Interviewer: The starting design is a 79-residue helical minibinder against the flagellar protein FliT from Burkholderiaceae.

Target sequence: MNRKAAYLARYEAIADVSRRMLAAARGADWPAVDGLQAEYQTLVDGLKAAEEGVLLDPAERGHKYSLIRRILADDAAIRDLASPEVARLSALFEAGRSTRMLKDIYQARR

Starting binder sequence: SPDEEALEKIQKQAREIAEEAEETIEALEAAGGEEPIIFRQILAVKTGLMGVGLVLSEGPPEPDIRTAYNILKAALDDV

Modelled complex:
């Protein structure tokens, strides 16, 4: 398999893992989501090496970007399925909440 | 151009994900770091940050997205 095909296949594999994570989240199988995140991370960790020496034409780059958009959309759907807890926590905190702590983290974590 | 538009779209998505991750971490910190930090909220933040990391490898990185990613990842590792 040539390096270009392997590089794009890695993005397709990441998209497959993300879709499987979403299916698991829809079934409330959060332990399965956790296990799939490890596979996701392994695939992403290998992207830098897989990209080395690869040149994509405009159509191939467009395909990669479409895969990335699908991955991000599935990831967002997973977060939405978790969000009842997040929304509840945010609502409880909102009354006295300040964004100052996150701004300090942004500025101070150097 | 079509490539420039595609990159802009995924960078916009990554920014939105980073903002949501910021809100989630903020809520978790405000809850006082209680032991019952919701397992799936942590998974959701991890999933979002891995997606942002994926976008950061594409094109010229936007400085604010990279900075937010690094800060959020460090904060998540402390949870």
């Amino acid at each position: 398999m040539n390096r270009k095909a392997a590089y794009l296949a890695r993005y397709e594999a990441i998209a497959d893992v993300s879709r499987r994570m979403l299916a698991a989240a829809r079934g409330a199988d959060w332990p399965a989501v956790d296990g799939l995140q490890a596979e996701y991370q392994t695939l992403v960790d290998g992207l830098k090496a897989a990209e080395e020496g690869v040149l994509l034409d405009p159509a191939e780059r467009g395909h990669k970007y479409s895969l990335i958009r699908r991955i991000l959309a599935d990831d967002a759907a997973i977060r939405d399925l978790a969000s009842p807890e997040v929304a509840r926590l945010s609502a409880l905190f909102e009354a006295g909440r300040s964004t100052r702590m996150l701004k300090d983290i942004y500025q101070a974590r150097r | 151009s079509p490539d420039e538009e595609a990159l802009e779209k995924i960078q916009k998505q990554a920014r939105e994900i980073a903002e949501e991750a910021e809100e989630t971490i903020e809520a978790l910190e405000a809850a006082g770091g209680e032991e019952p930090i919701i397992f799936r909220q942590i998974l959701a933040v991890k999933t979002g940050l891995m997606g942002v990391g994926l976008v950061l490898s594409e094109g010229p990185p936007e400085p604010d997205i990279r900075t937010a990613y690094n800060i959020l990842k460090a904060a998540l590792d402390d949870v």

How does it sit?

Designer: Binder helix 2 runs along the target's helices, with Leu43 against target Trp30, Met50 against target Tyr40, and Leu54 against target Tyr11 and Ile68. Helix 1 lies across target Tyr65, Leu72 and Arg79. These structures, like every gain, loss or neutral effect described here, are computed estimates rather than measurements. Each trial is compared with the incumbent, the best design so far.

Interviewer: What does E58K do in helix 2?

Designer: It is disfavored by the calculation. Binder Glu58 forms a hydrogen bond to target Tyr11 and a salt bridge with target Lys64. With lysine, no reliable binding arrangement emerges, perhaps because two positive charges would meet.

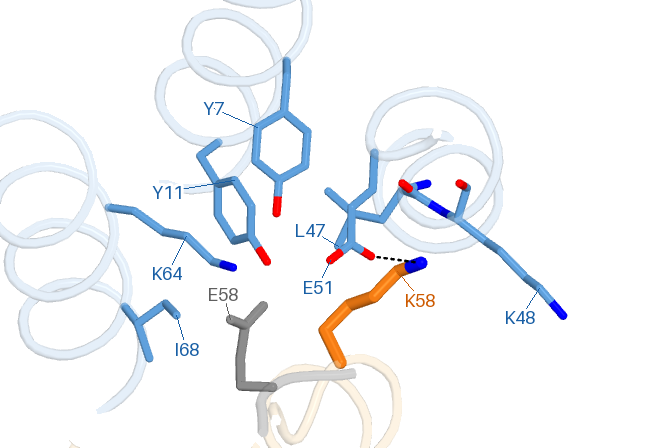
E58K, with the old side chain gray, the new one orange, and target residues including Tyr11 and Lys64 blue. These views use one predicted model apiece and draw its polar contacts as dashes; some don't hold up in repeat predictions, and the text doesn't count them.

Interviewer: And L43H, earlier in that helix?

Designer: The modelled interaction gets weaker. Leucine rests against target Trp30, Val33 and Asp34, while the histidine variant cannot be placed with confidence. A polar ring probably suits this partly greasy patch poorly.

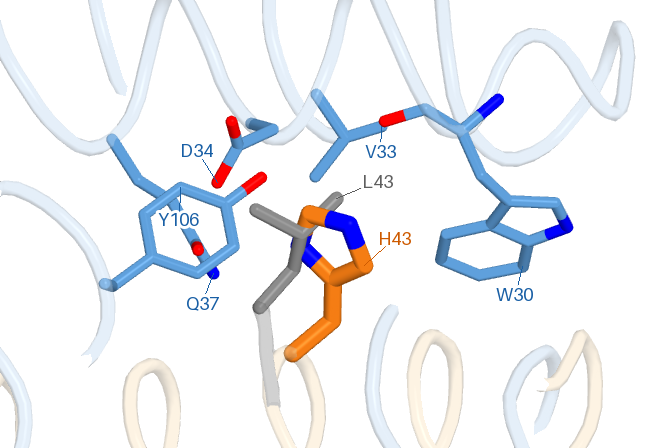
L43H beside target Trp30, Val33 and Asp34.

Interviewer: What about E23A in helix 1?

Designer: Predicted binding is about the same, so the start remains the incumbent. The binder shifts, but neither side chain keeps a steady contact with FliT.

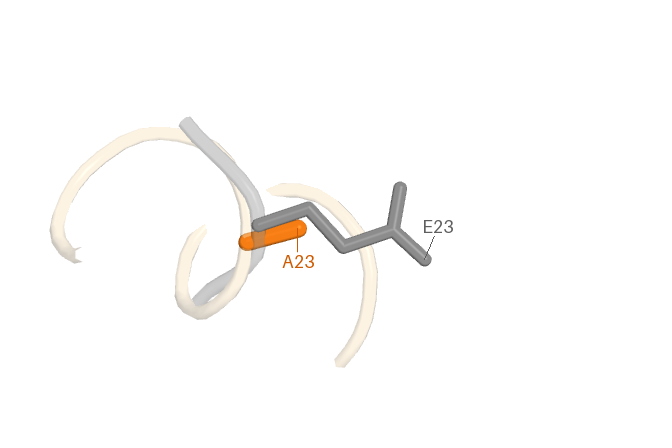
E23A, with no target residue near enough to draw.

Interviewer: How does M50T fare, midway along helix 2?

Designer: It is predicted to boost binding greatly and becomes the incumbent. Methionine simply lies against target Gln37, Tyr40 and Gln41. Threonine hydrogen-bonds to both glutamines while touching target Tyr40 and Val44, so its hydroxyl and methyl seem to match this mixed surface. The binder also resettles: its Lys46 and Gly51 gain backbone hydrogen bonds to the target, and its Leu43 loses one.

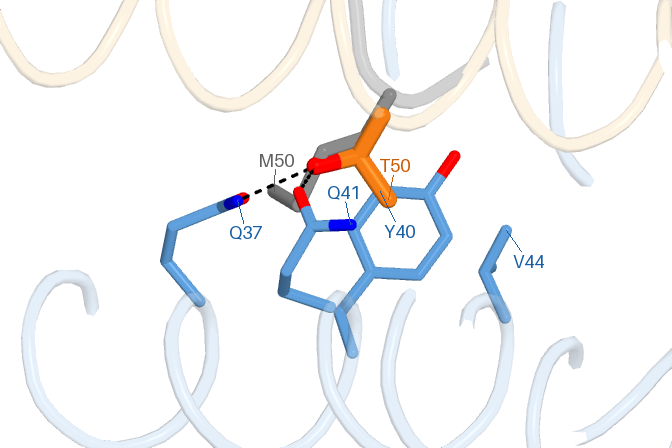
M50T among target Gln37, Tyr40, Gln41 and Val44.

Interviewer: One turn along, what happens with L54W?

Designer: The calculation strongly disfavors it. Leucine nestles among target Tyr11, Val44, Ile68 and Ile71, whereas tryptophan yields no dependable fit. Though also hydrophobic, its double ring is probably too large.

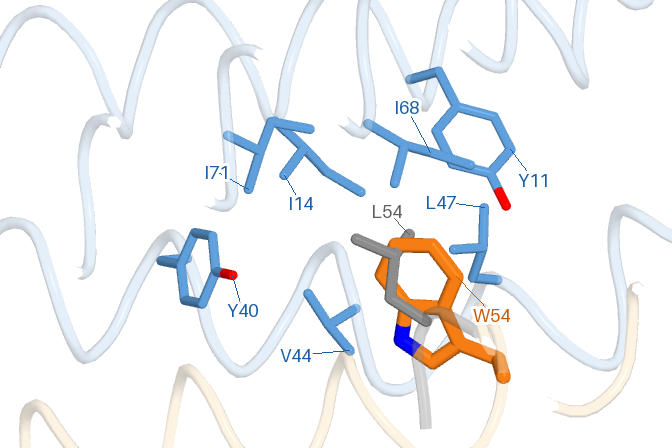
L54W among target Tyr11, Val44, Ile68 and Ile71.

Interviewer: What does E58A give?

Designer: The modelled interaction gets stronger, and the change joins M50T in the incumbent. Alanine gives up the bond to target Tyr11 and the salt bridge with target Lys64, making a backbone hydrogen bond to that lysine instead. Glutamate's contacts may not repay the cost of confining a charged side chain, and alanine avoids that cost without adding positive charge.

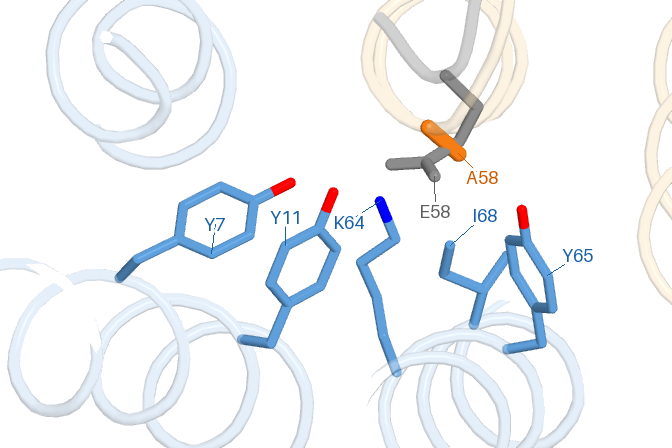
E58A near target Tyr11, Lys64 and Tyr65.

Interviewer: And L43H on this background?

Designer: It is predicted to diminish binding sharply. Histidine gains a hydrogen bond to target Asp34 but loses leucine's packing against target Trp30 and Val33, which appears to matter more.

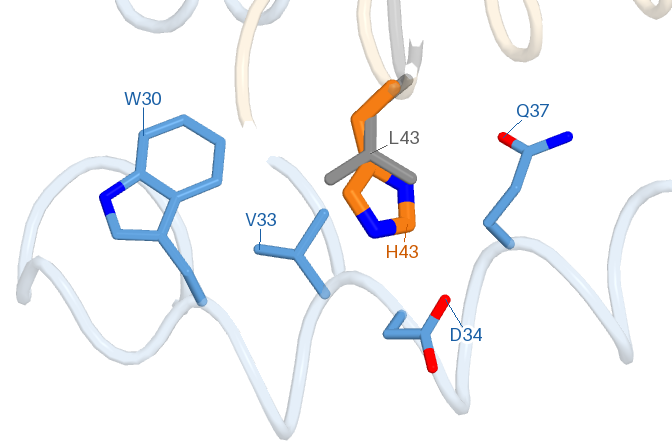
L43H with target Trp30, Val33, Asp34 and Gln37.

Interviewer: What about G53Y, also in helix 2?

Designer: The modelled interaction gets much weaker. Glycine only grazes target Val44. Tyrosine presses against it, but the binder moves and loses contacts with target Gln37, Arg79 and Pro84. The ring may wedge the helix out of place.

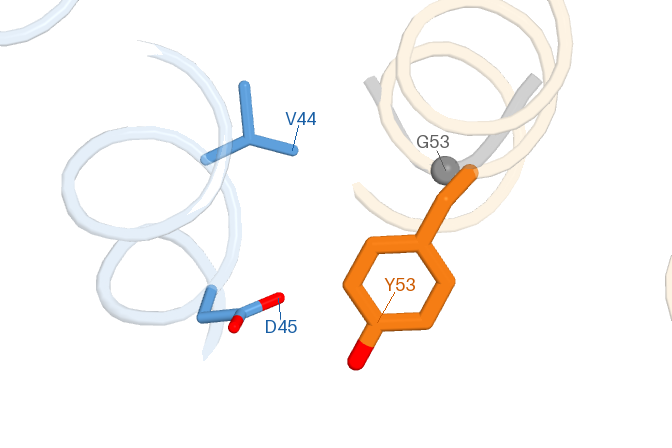
G53Y beside target Val44 and Asp45.

Interviewer: In helix 3, how does Y69K do?

Designer: It is heavily disfavored by the calculation. Tyrosine just brushes target Gln41, yet the lysine variant has no trustworthy placement. So slight a contact does not explain the result.

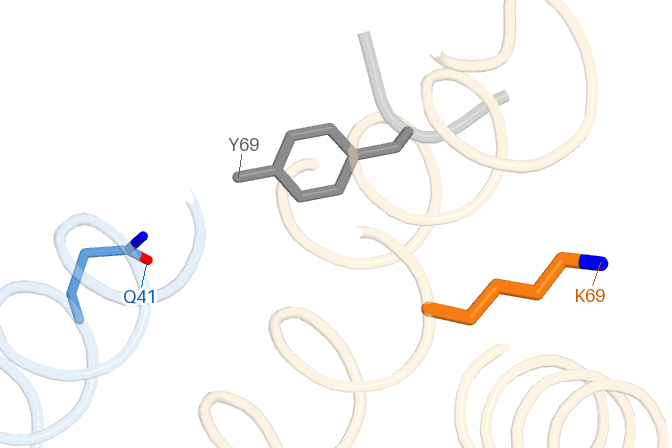
Y69K laid onto the earlier design's pose, near target Gln41.

Interviewer: And Q13L in helix 1?

Designer: Predicted binding falls steeply. Glutamine lies against target Leu72, whereas leucine meets target Met101 and Leu102 in a shifted arrangement. Helix 1 lets go of target Arg61 and Tyr65, so the added hydrophobic surface may encourage a competing, poorer fit.

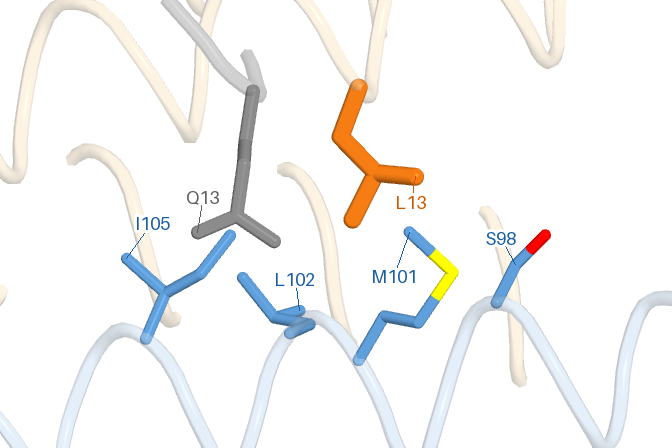
Q13L near target Met101, Leu102 and Ile105, with the old binder laid onto the new pose.

Interviewer: What does D3W do, near the binder's amino terminus?

Designer: The calculation disfavors it by a wide margin. Aspartate forms a salt bridge with target Arg61 and touches target Tyr65. Tryptophan cannot pair charges, which may be why no convincing complex appears.

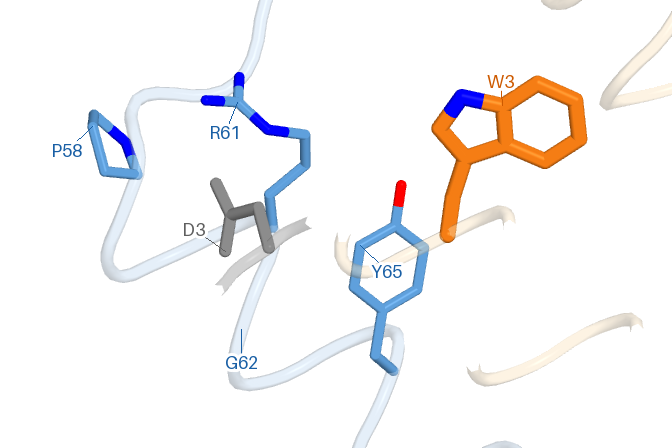
D3W laid onto the earlier design's pose, near target Arg61 and Tyr65.

Interviewer: Back in helix 2, what about G53I?

Designer: It is predicted to diminish binding greatly. Glycine's faint touch on target Val44 gives way to an uncertain placement. Together with the tyrosine result, this suggests there is little room here.

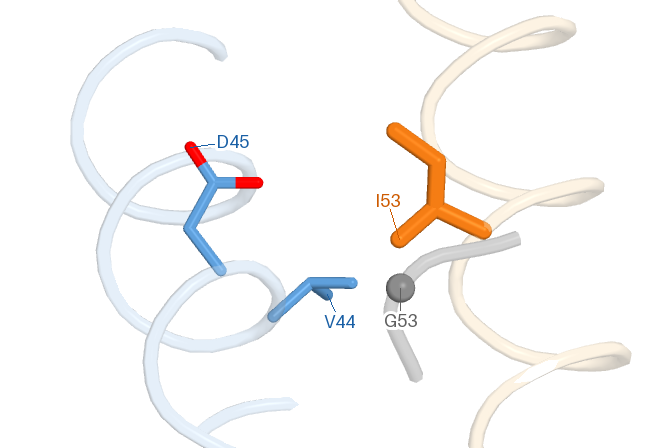
G53I beside target Val44 and Asp45.

Interviewer: And A44F in the same helix?

Designer: The modelled interaction gets far weaker. Both residues contact target Arg79, but with phenylalanine the binder shifts and helix 1 loses contacts with target Arg61 and Tyr65. The extra bulk probably prevents close seating.

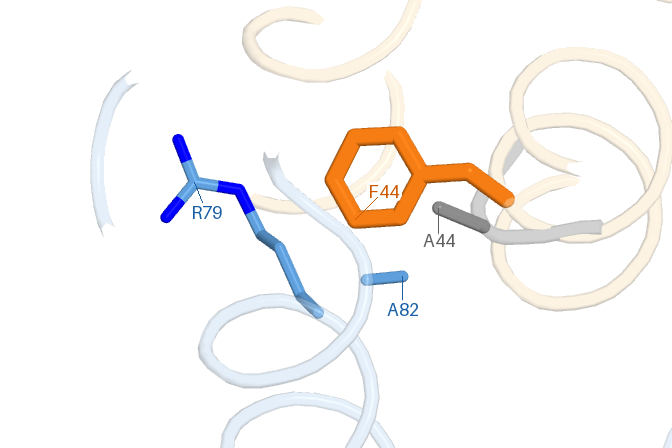
A44F beside target Arg79 and Ala82.

Interviewer: How does T50N compare?

Designer: It is disfavored by the calculation. Asparagine bonds to the backbone of target Gln37, but lacks threonine's hydrogen bond to target Gln41 and its contact with target Val44. Binder Lys46 gains a salt bridge with target Asp34, apparently too little compensation. Shape seems to count here alongside polarity.

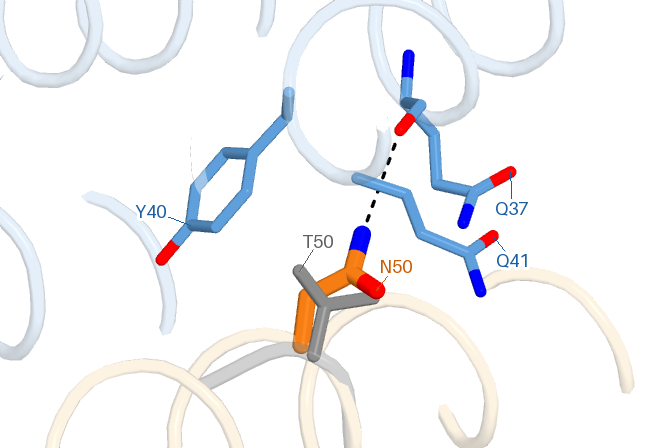
T50N near target Gln37, Tyr40 and Gln41, with the old binder laid onto the new pose.

Interviewer: What happens with nearby G48Y?

Designer: A large drop in binding is predicted. Glycine scarcely reaches target Arg79. Tyrosine leans on it, but the binder is displaced and helix 1 loses contacts with target Arg61 and Tyr65. Crowding is again a plausible cause.

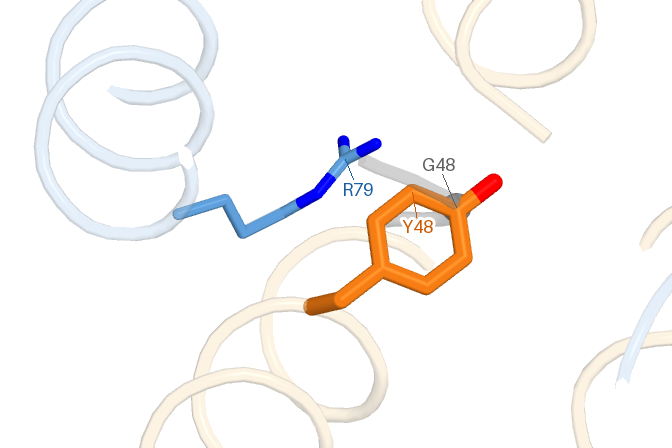
G48Y near target Arg79, with the old binder laid onto the new pose.

Interviewer: And L43Y?

Designer: The calculation strongly disfavors it. Tyrosine keeps leucine's contacts with target Trp30 and Asp34 but loses target Val33, and the binder moves. Like histidine, it seems a poor substitute for a branched, nonpolar side chain.

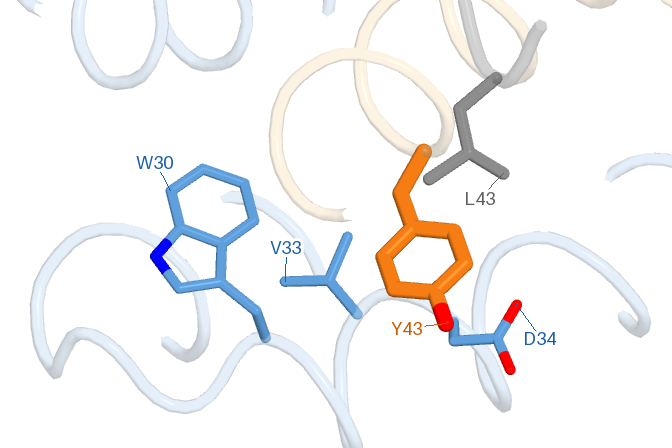
L43Y beside target Trp30, Val33 and Asp34.

Interviewer: What does I17M do in helix 1?

Designer: The modelled interaction gets weaker. Isoleucine touches target Arg79, while methionine touches target Leu72 instead. Its flexibility may carry a cost, but the contacts offer no clear explanation.

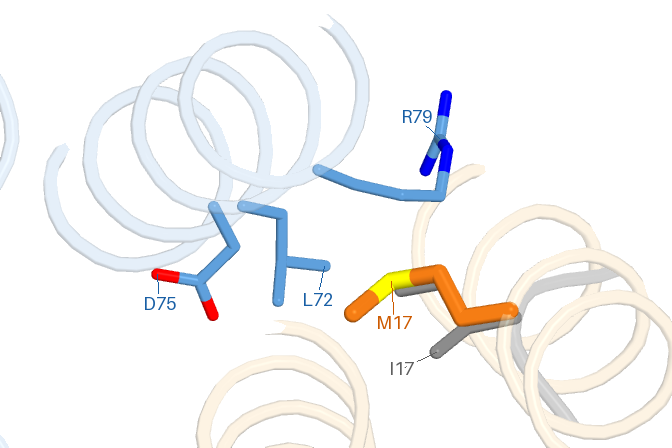
I17M near target Leu72, Asp75 and Arg79.

Interviewer: How about I37T, early in helix 2?

Designer: Predicted binding is essentially unchanged, and the incumbent stays. Isoleucine rests on target Pro84 and Ala87, while threonine only skims the latter. That packing seems dispensable, or is offset by binder Leu43 now reaching target Gln37.

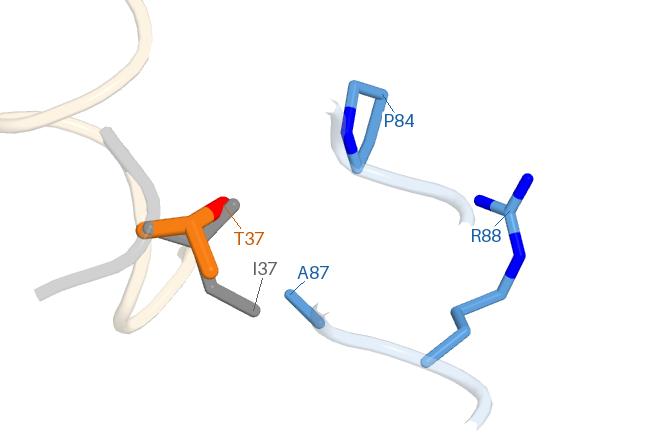
I37T near target Pro84, Ala87 and Arg88.

Interviewer: And P60M, in the loop after helix 2?

Designer: It is favored by the calculation and is kept. Proline has no lasting target contact, whereas methionine lies against target Tyr65 and Ile68, a surface that plausibly suits its long nonpolar chain. Binder Pro61 and Asp64 gain contacts with target Tyr65 and Arg69 respectively, while helix 1 releases target Arg61 and Tyr65. The benefit may therefore reflect a wider rearrangement.

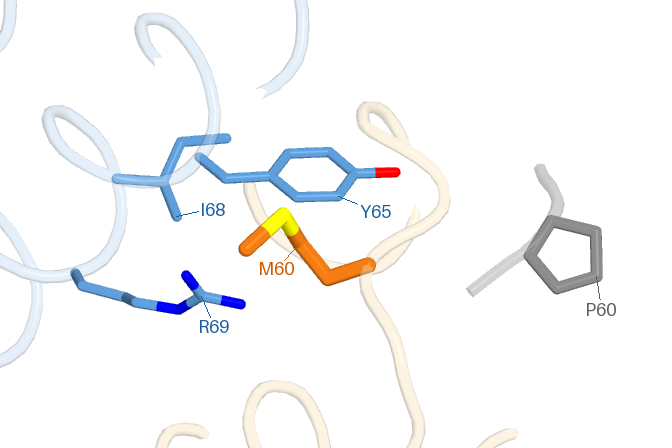
P60M near target Tyr65, Ile68 and Arg69, with the old binder laid onto the new pose.

Interviewer: Which design ranks highest overall?

Designer: M50T+E58A+P60M, with this sequence: SPDEEALEKIQKQAREIAEEAEETIEALEAAGGEEPIIFRQILAVKTGLTGVGLVLSAGMPEPDIRTAYNILKAALDDV

Its predicted binding is far stronger than the start's, and its interface is modelled with confidence. Helix 2 remains central, but helix 3 now covers target Leu72 and Arg79 in place of helix 1.

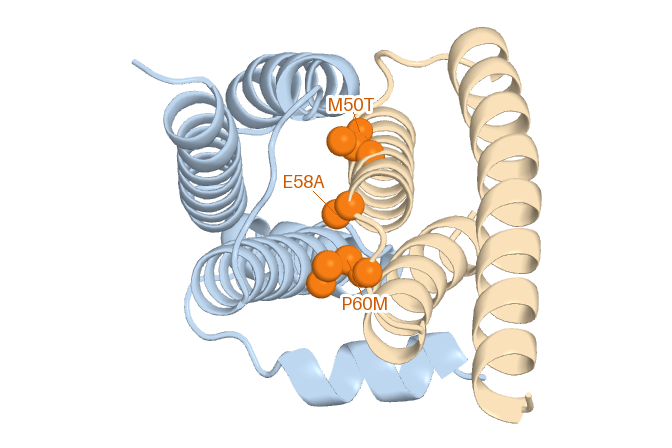
The final complex, with the target pale blue, the binder pale orange and the M50T+E58A+P60M side chains as orange spheres.

Interviewer: What does this target want from a binder?

Designer: The predictions favor leucines at binder positions 43 and 54 for the two hydrophobic patches, with threonine at 50 bonding to target Gln37 and Gln41. They prefer small, neutral alanine at 58, and methionine at 60 reaching target Tyr65 and Ile68. In the final model, binder Asp64 and Asp78 also pair with target Arg69 and Arg79, though no trial tests them.

The predictions disfavor bulk at binder positions 44, 48 and 53, the rings tried at 43 and 54, and lysine at 58 or 69. They also disfavor D3W, Q13L and I17M, at least while helix 1 faces the target. Above all, they favor a closely seated helix 2 that keeps its small residues small.